# Designing a minibinder for HypA

The target is the archaeal hydrogenase maturation factor HypA: MHEWALAEAVIRAVQEKTEKDVWRRVKSIYVEVGELQQIDLDTFTDALNTIGNSIGDIKFVVRVKRAKFKCRRCGYSWSMKEVDLDEEIQEIVHFVPEALYSFFKCPECGSRDYNLMEGRGVWVKKIVLKK

The starting binder is: NNSAFRRELRRLFIELGEASERSKRQLLREFKVLAEEGRDELRIVVAPGPDGNEDEILIYEEFGPNFYRALIRLLRRIIREDRERRAQ

Predicted complex (target, then binder):
Amino acid sequence: MHEWALAEAVIRAVQEKTEKDVWRRVKSIYVEVGELQQIDLDTFTDALNTIGNSIGDIKFVVRVKRAKFKCRRCGYSWSMKEVDLDEEIQEIVHFVPEALYSFFKCPECGSRDYNLMEGRGVWVKKIVLKK
Amino acid sequence: NNSAFRRELRRLFIELGEASERSKRQLLREFKVLAEEGRDELRIVVAPGPDGNEDEILIYEEFGPNFYRALIRLLRRIIREDRERRAQ
């Protein structure tokens, strides 16, 4: 359900931001899903392609973007492999990835002053047009 | 600007653990009101891509009831953990 609504939103977004003569020429759309969104990629991809086929034989290519963090105090970089979340925090992060700052510290120096560099959001990376 | 918004959220969540329990409970009351008033909607932002050559469309949830409910769960968790630490 959530993945289907998200797929509809993605397609609406592309349509609203693409001029009519360009939209008619769209062949494929590359979508990048941040790891922190915790989206069921199979369900999301199926929804995108189902809707895309109904409106213009548009193919969607979906890839995951892994989360990357970088400490501002010590410069250490890490991934979700070094982040251990319980089920309650996972649910919060699903809606508000920035909540990680309240629960997780830099594994190297213990600072909460770090940046979420990558892994949040759903992004349309590339639109390929027909000739 | 989405980056300004993200900087404010980062500051909030870093500092939230330092706020008094009274302040956290006041925020909890405010978030409960906000959770009842809105609708969940996805916001669409077009931004230059990190690679520079094509526009990227960022899609994220707007500040609707689910966002505020998540903040309520966050605050309750932090308050609970703070109390447990003091009881030890």

All structures and binding outcomes here are computed predictions, and none has been tested by experiment.

## Round 1

What happens when the starting binder takes the swaps F13E, P50G and A70F?

Computed binding drops sharply. In the binder's first helix, F13 rests against target V96, E98 and A99, so a glutamate probably sacrifices hydrophobic contact while bringing negative charge near E98. Loop residue P50 only grazes target K125, and A70, in the third helix, meets target F95. The variant has no reliable placement, leaving each swap's share unknown.

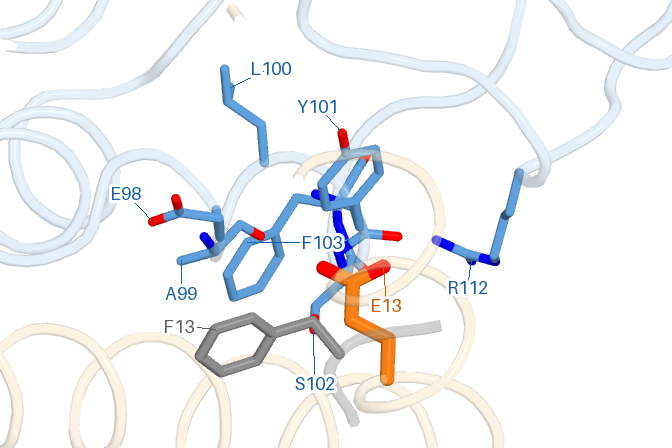
F13E is overlaid on the earlier pose near target E98, A99 and S102, with the old side chain gray, the new one orange and the target blue. In every panel, a dashed line is a polar contact in that particular model; the text follows the consensus of the predictions, so the two can differ.

## Round 2

How does the starting binder fare with F13Q, L42M and I57F?

Computed binding falls steeply, and no dependable pose emerges. Loop residue L42 normally touches target L6 and A9, while I57, in the second strand, lies against target A13, K17 and V124. Polar glutamine may be a poor substitute for the F13 ring, though all three swaps alter existing contacts.

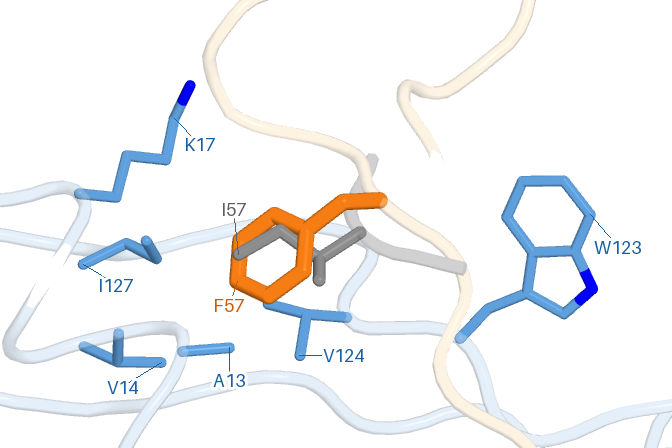
I57F is shown with target A13, K17 and V124.

## Round 3

What follows from pairing F31Y with I57V?

Computed binding goes down. F31, in the second helix, has no lasting target contact in the starting binder. Valine shortens the side chain at 57 and might reach target A13 and K17 less well, but the variant's pose is too uncertain to tell.

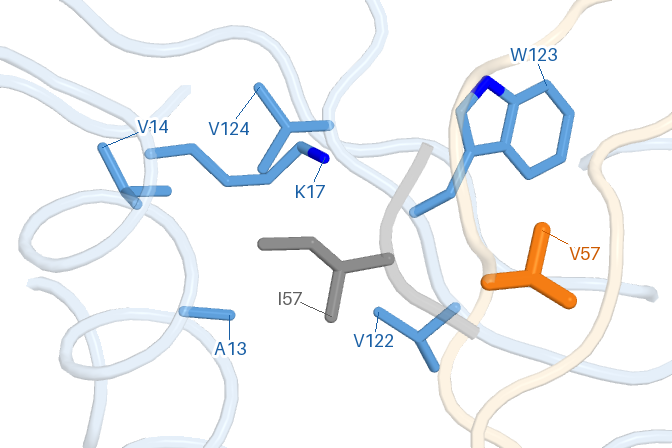
I57V appears beside target A13, K17 and V124.

## Round 4

What do the swaps I59F and L71F do?

They bring a large drop in computed binding. The binder's I59 nestles against target L6, A9 and V10, and its backbone hydrogen-bonds to target V122. L71, in the third helix, touches target V96. Both swaps preserve hydrophobicity but change shape; with no trustworthy pose, neither can be singled out.

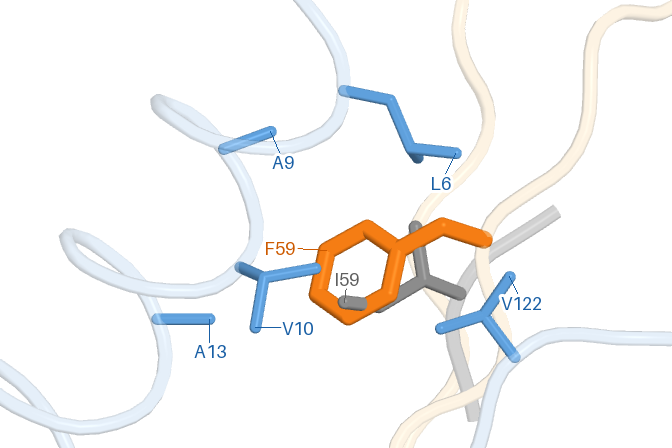
I59F is drawn with target L6, A9, V10 and V122.

## Round 5

How does the design respond to R6K, E61N and N66V?

Computed binding declines sharply, and the complex cannot be placed with confidence. In the first helix, lysine preserves the charge of R6, which sits near the likewise positive target R120. Strand residue E61 brushes target H2 and F95, and N66, in the third helix, leans on F95. These modest contacts do not explain so large a loss.

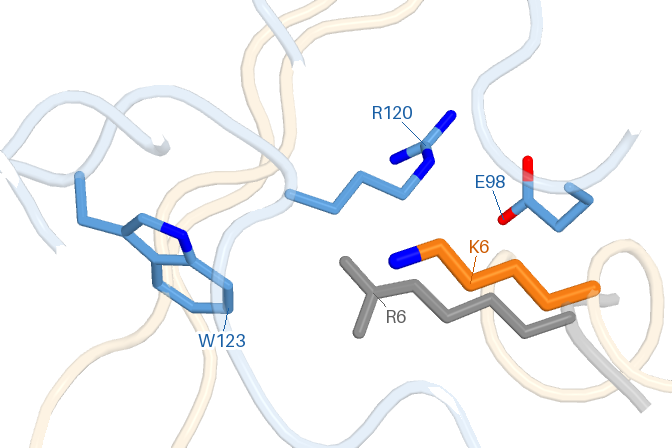
R6K is overlaid on the earlier pose near target E98 and R120.

## Round 6

What comes of combining F13H and I59W?

Computed binding is much lower, with no settled pose. Histidine keeps a ring at 13 but is more polar, which may suit target V96 and A99 poorly. Tryptophan adds considerable bulk where I59 meets target L6, A9 and V10. Either swap could contribute.

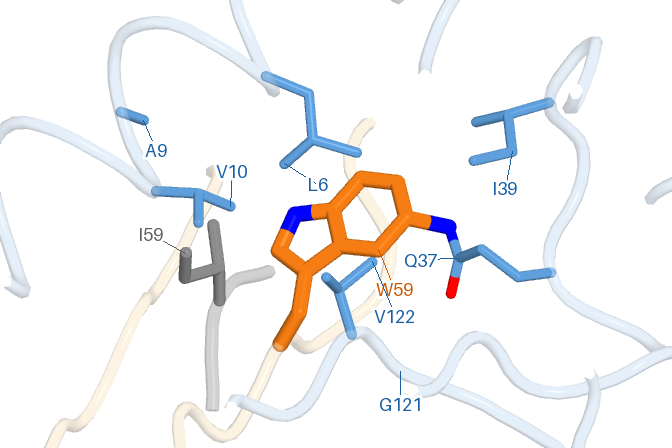
I59W is shown among target L6, A9, V10 and V122.

## Round 7

What is the effect of E54P and E56D, both in the loop before the second strand?

Computed binding decreases. E54 makes no steady target contact, whereas E56 lies on target W123 and forms a salt bridge with target K125. The shorter aspartate may struggle to reach, and proline may constrain the loop, but there is no reliable pose to confirm either idea.

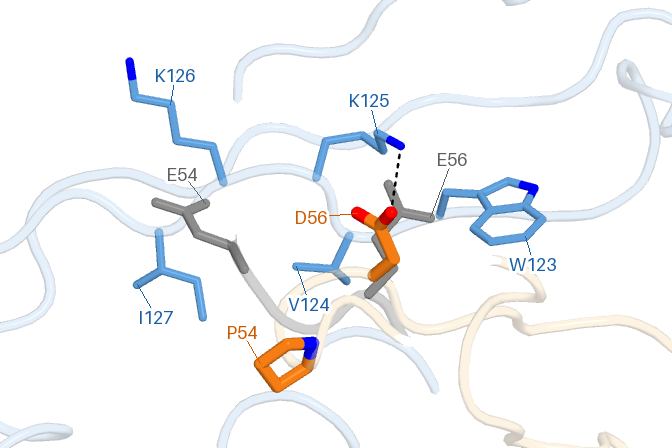
E54P and E56D appear near target W123 and K125.

## Round 8

Where do R10V, Y60D and R77K take the design?

Computed binding goes far down, and the pose becomes uncertain. In the first helix, R10 rests on target Y101, forms a salt bridge with D113 and hydrogen-bonds to the Y114 backbone. Valine can make neither polar link, a plausible cause. Strand residue Y60 has no regular target contact, and lysine retains the charge that pairs R77, in the third helix, with target D86 and E88.

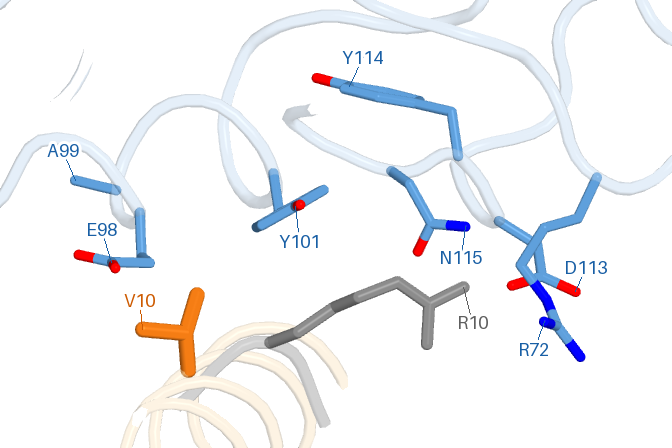
R10V is overlaid on the earlier pose beside target Y101, D113 and Y114.

## Round 9

What happens with I59Y and R73K?

Computed binding is essentially unchanged, although the pose shifts. Y59 leaves the contacts I59 had and merely skims target Q37, R120 and G121. In the third helix, K73 preserves the salt bridge to target E91. Binder I44 moves from target A13 to A5 and L6, and E56 loses its bridge to target K125. Rearrangement apparently accommodates this large ring, but the starting binder remains the best design so far.

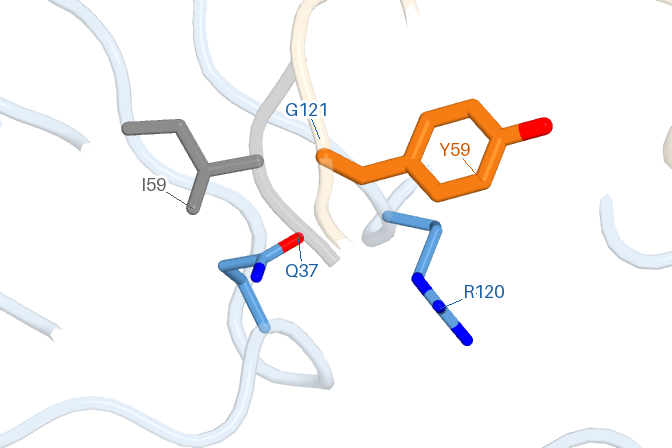
I59Y is shown near target Q37, R120 and G121, with the old binder overlaid on the new pose.

## Round 10

How do the neighboring swaps I57V and L58V work out?

Computed binding falls, leaving no credible pose. Both shorten side chains on the second strand, where I57 touches target A13, K17 and V124, and L58 touches target G121 and W123. I57V also featured in the round 3 decline, making it a suspect, though never tested alone.

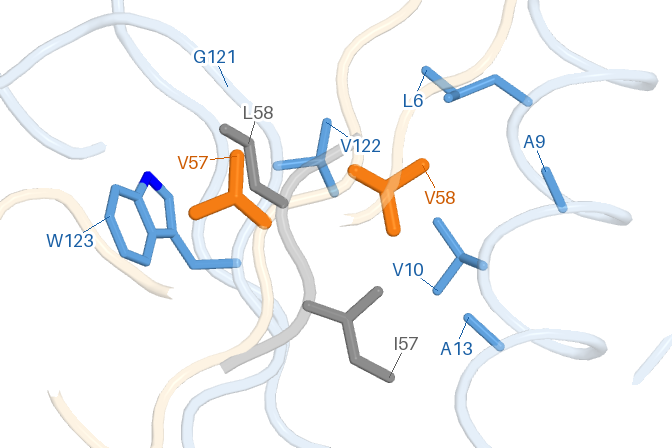
I57V and L58V are drawn with target A13, G121 and W123.

## Round 11

What results from I57R, L58E and R77Y?

Computed binding rises sharply. R57 keeps the backbone hydrogen bond to target V124, despite placing positive charge near target K17, and E58 still lies on target W123. Y77 gives up the salt bridges to target D86 and E88 and has no steady contact.

The pose shifts, with the binder's first helix gaining a salt bridge from R6 to target E98 and hydrogen bonds from R10 to target Y101 and from the G17 backbone to target R112. Some contacts disappear, including binder N66 with target F95. The gain probably reflects this overall repositioning, with no single swap isolated. All three are carried forward in the best design so far.

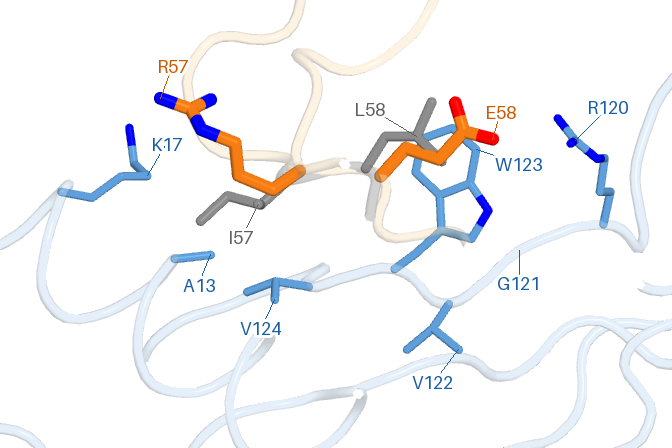
I57R and L58E appear with target K17, W123 and V124.

## Round 12

What do A35K and Y60T do to the round 11 design?

Computed binding goes up. In the second helix, A35 has no steady target contact, but the longer K35 forms a salt bridge with target E91 and lies against F95. Lysine suits such a site, offering a charged tip on a hydrocarbon stem. T60 only grazes target R120 and G121, while nearby binder E62 gains a salt bridge with R120. Either swap may help, and both join the best design so far.

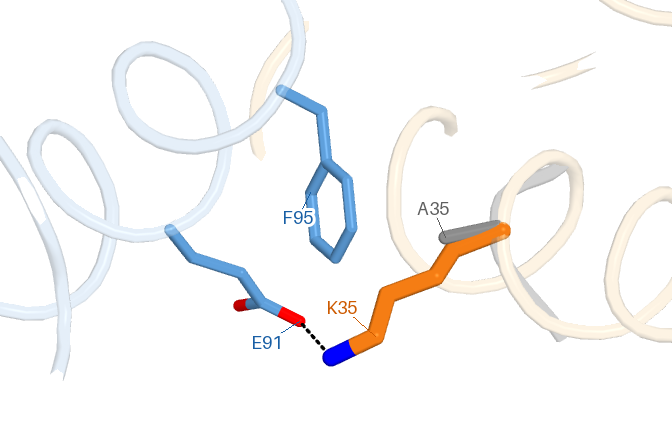
A35K is shown with target E91 and F95.

## Round 13

How does the round 12 design fare with F31L, I59V and L71A?

Computed binding goes down. F31 now spans target E91, I92 and F95, but leucine reaches only I92. A71 loses the contact L71 has with target V96, while V59 preserves its contacts with target V10 and V122. Binder L27 also loses target I92. Thinner hydrophobic coverage seems the likeliest explanation.

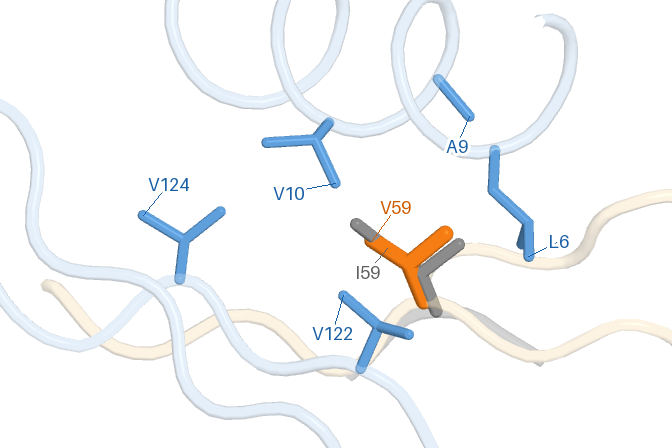
I59V is drawn beside target V10 and V122.

## Round 14

What changes with I14M, E18D and E61K?

Computed binding declines. In the first helix, M14 still touches target Y101, R112 and D113, and D18 retains the salt bridge to R112. K61, however, loses the hydrogen bonds E61 makes to target H2 and H94, along with its F95 contact. Binder K32 also loses its bridge to target E91. The charge reversal is the leading suspect, since glutamate can accept hydrogen bonds from histidines and charged lysine cannot.

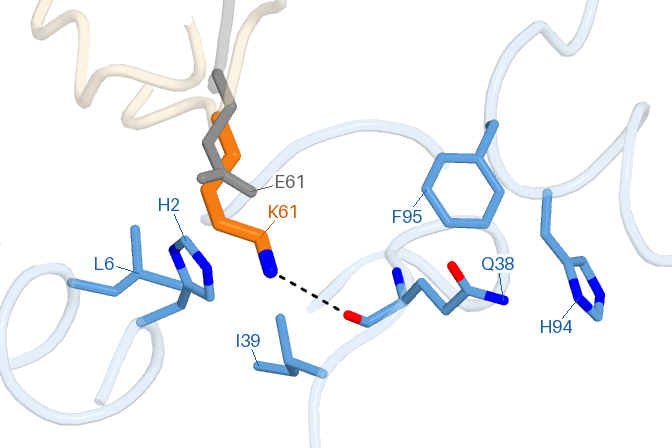
E61K appears near target H2, H94 and F95.

## Round 15

What is the outcome of R10G, V46Y and E58P?

Computed binding plunges, and no convincing pose remains. Glycine removes the side chain linking R10 to target Y101, D113 and Y114. Proline may distort the strand where E58 meets target W123, and tyrosine enlarges a first-strand residue that only brushes target A13. As in round 8, losing R10 accompanies a large drop, though other swaps could contribute.

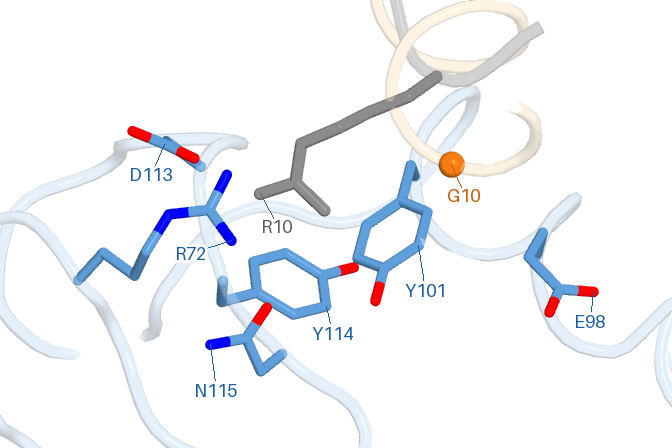
R10G is shown with target Y101, D113 and Y114.

## Round 16

How do R6K, K24R and V46I affect the best design so far?

Computed binding holds about level. K6 maintains the salt bridge to target E98. In the second helix, R24 touches target S102 and F103 but lacks the hydrogen bond K24 makes to the S102 backbone. I46 adds contact with target A9, R12 and A13. Small gains and losses may cancel, and the swaps are not kept.

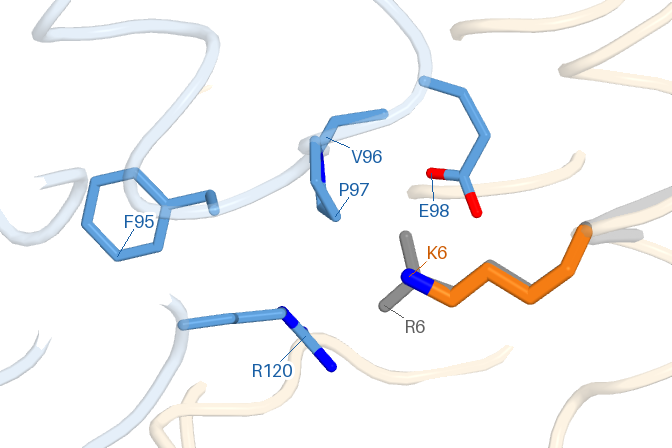
R6K is drawn near target E98 and R120.

## Round 17

What happens on introducing F31W and L42V?

Computed binding drops. W31 hydrogen-bonds to target E91 and touches I92, F95 and V96, but V42 loses the contact L42 has with F95. Along the second helix, L27 trades target I92 for F103, L28 loses target E88, and K24 loses its hydrogen bond to target S102. The larger ring may unsettle its neighbors, or the shorter V42 may account for the loss.

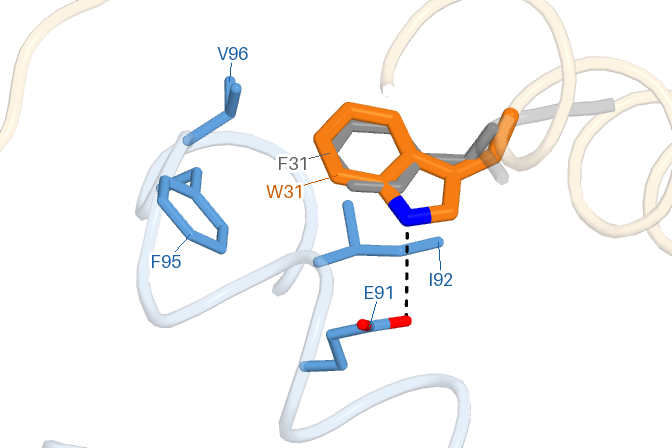
F31W appears among target E91, I92, F95 and V96.

## What HypA asks of a binder

The best design overall comes from round 12, carries A35K, I57R, L58E, Y60T and R77Y, and has far higher computed binding than the start: NNSAFRRELRRLFIELGEASERSKRQLLREFKVLKEEGRDELRIVVAPGPDGNEDEREITEEFGPNFYRALIRLLRYIIREDRERRAQ

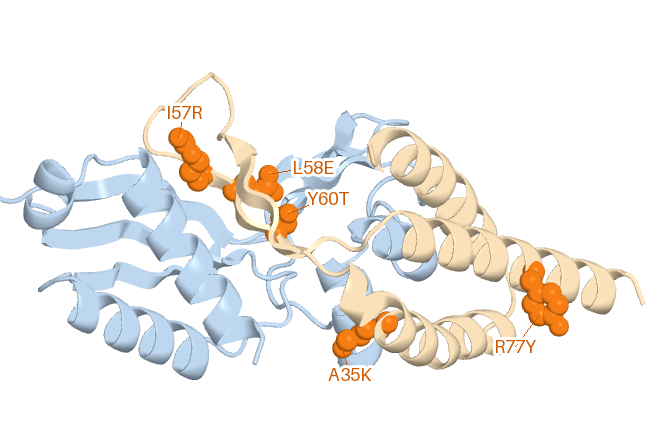
The final complex shows the target in pale blue, the binder in pale orange and the side chains that differ from the start as orange spheres.

The modelled interface is confident, though swaps always came in groups, so individual preferences are inferred. On the binder's first helix, the predictions favor arginine at 10 for target Y101, D113 and Y114, and phenylalanine at 13 for target V96 and A99. They also favor a positive residue at 6 facing target E98 and an acidic one at 18 facing target R112.

The second helix now covers much of the surface first occupied by the third. Here the predictions favor hydrophobic L27, L28 and F31 against the target's I92, F95 and F103 patch, with K32 and K35 pairing with target E91. Binder L42 and L71 extend that coverage to target F95 and V96.

The second strand pairs through its backbone at 57 and 59 with target V124 and V122, and accommodates charged R57 and E58. Glutamates at 56, 61 and 62 suit target K125, the H2 and H94 pair, and R120, respectively.

The predictions argue against stripping away R10, making position 13 polar, reversing the charge at 61, or shrinking the hydrophobic side chains around target F95 and V96. Extra bulk alone brings no dependable gain in computed binding.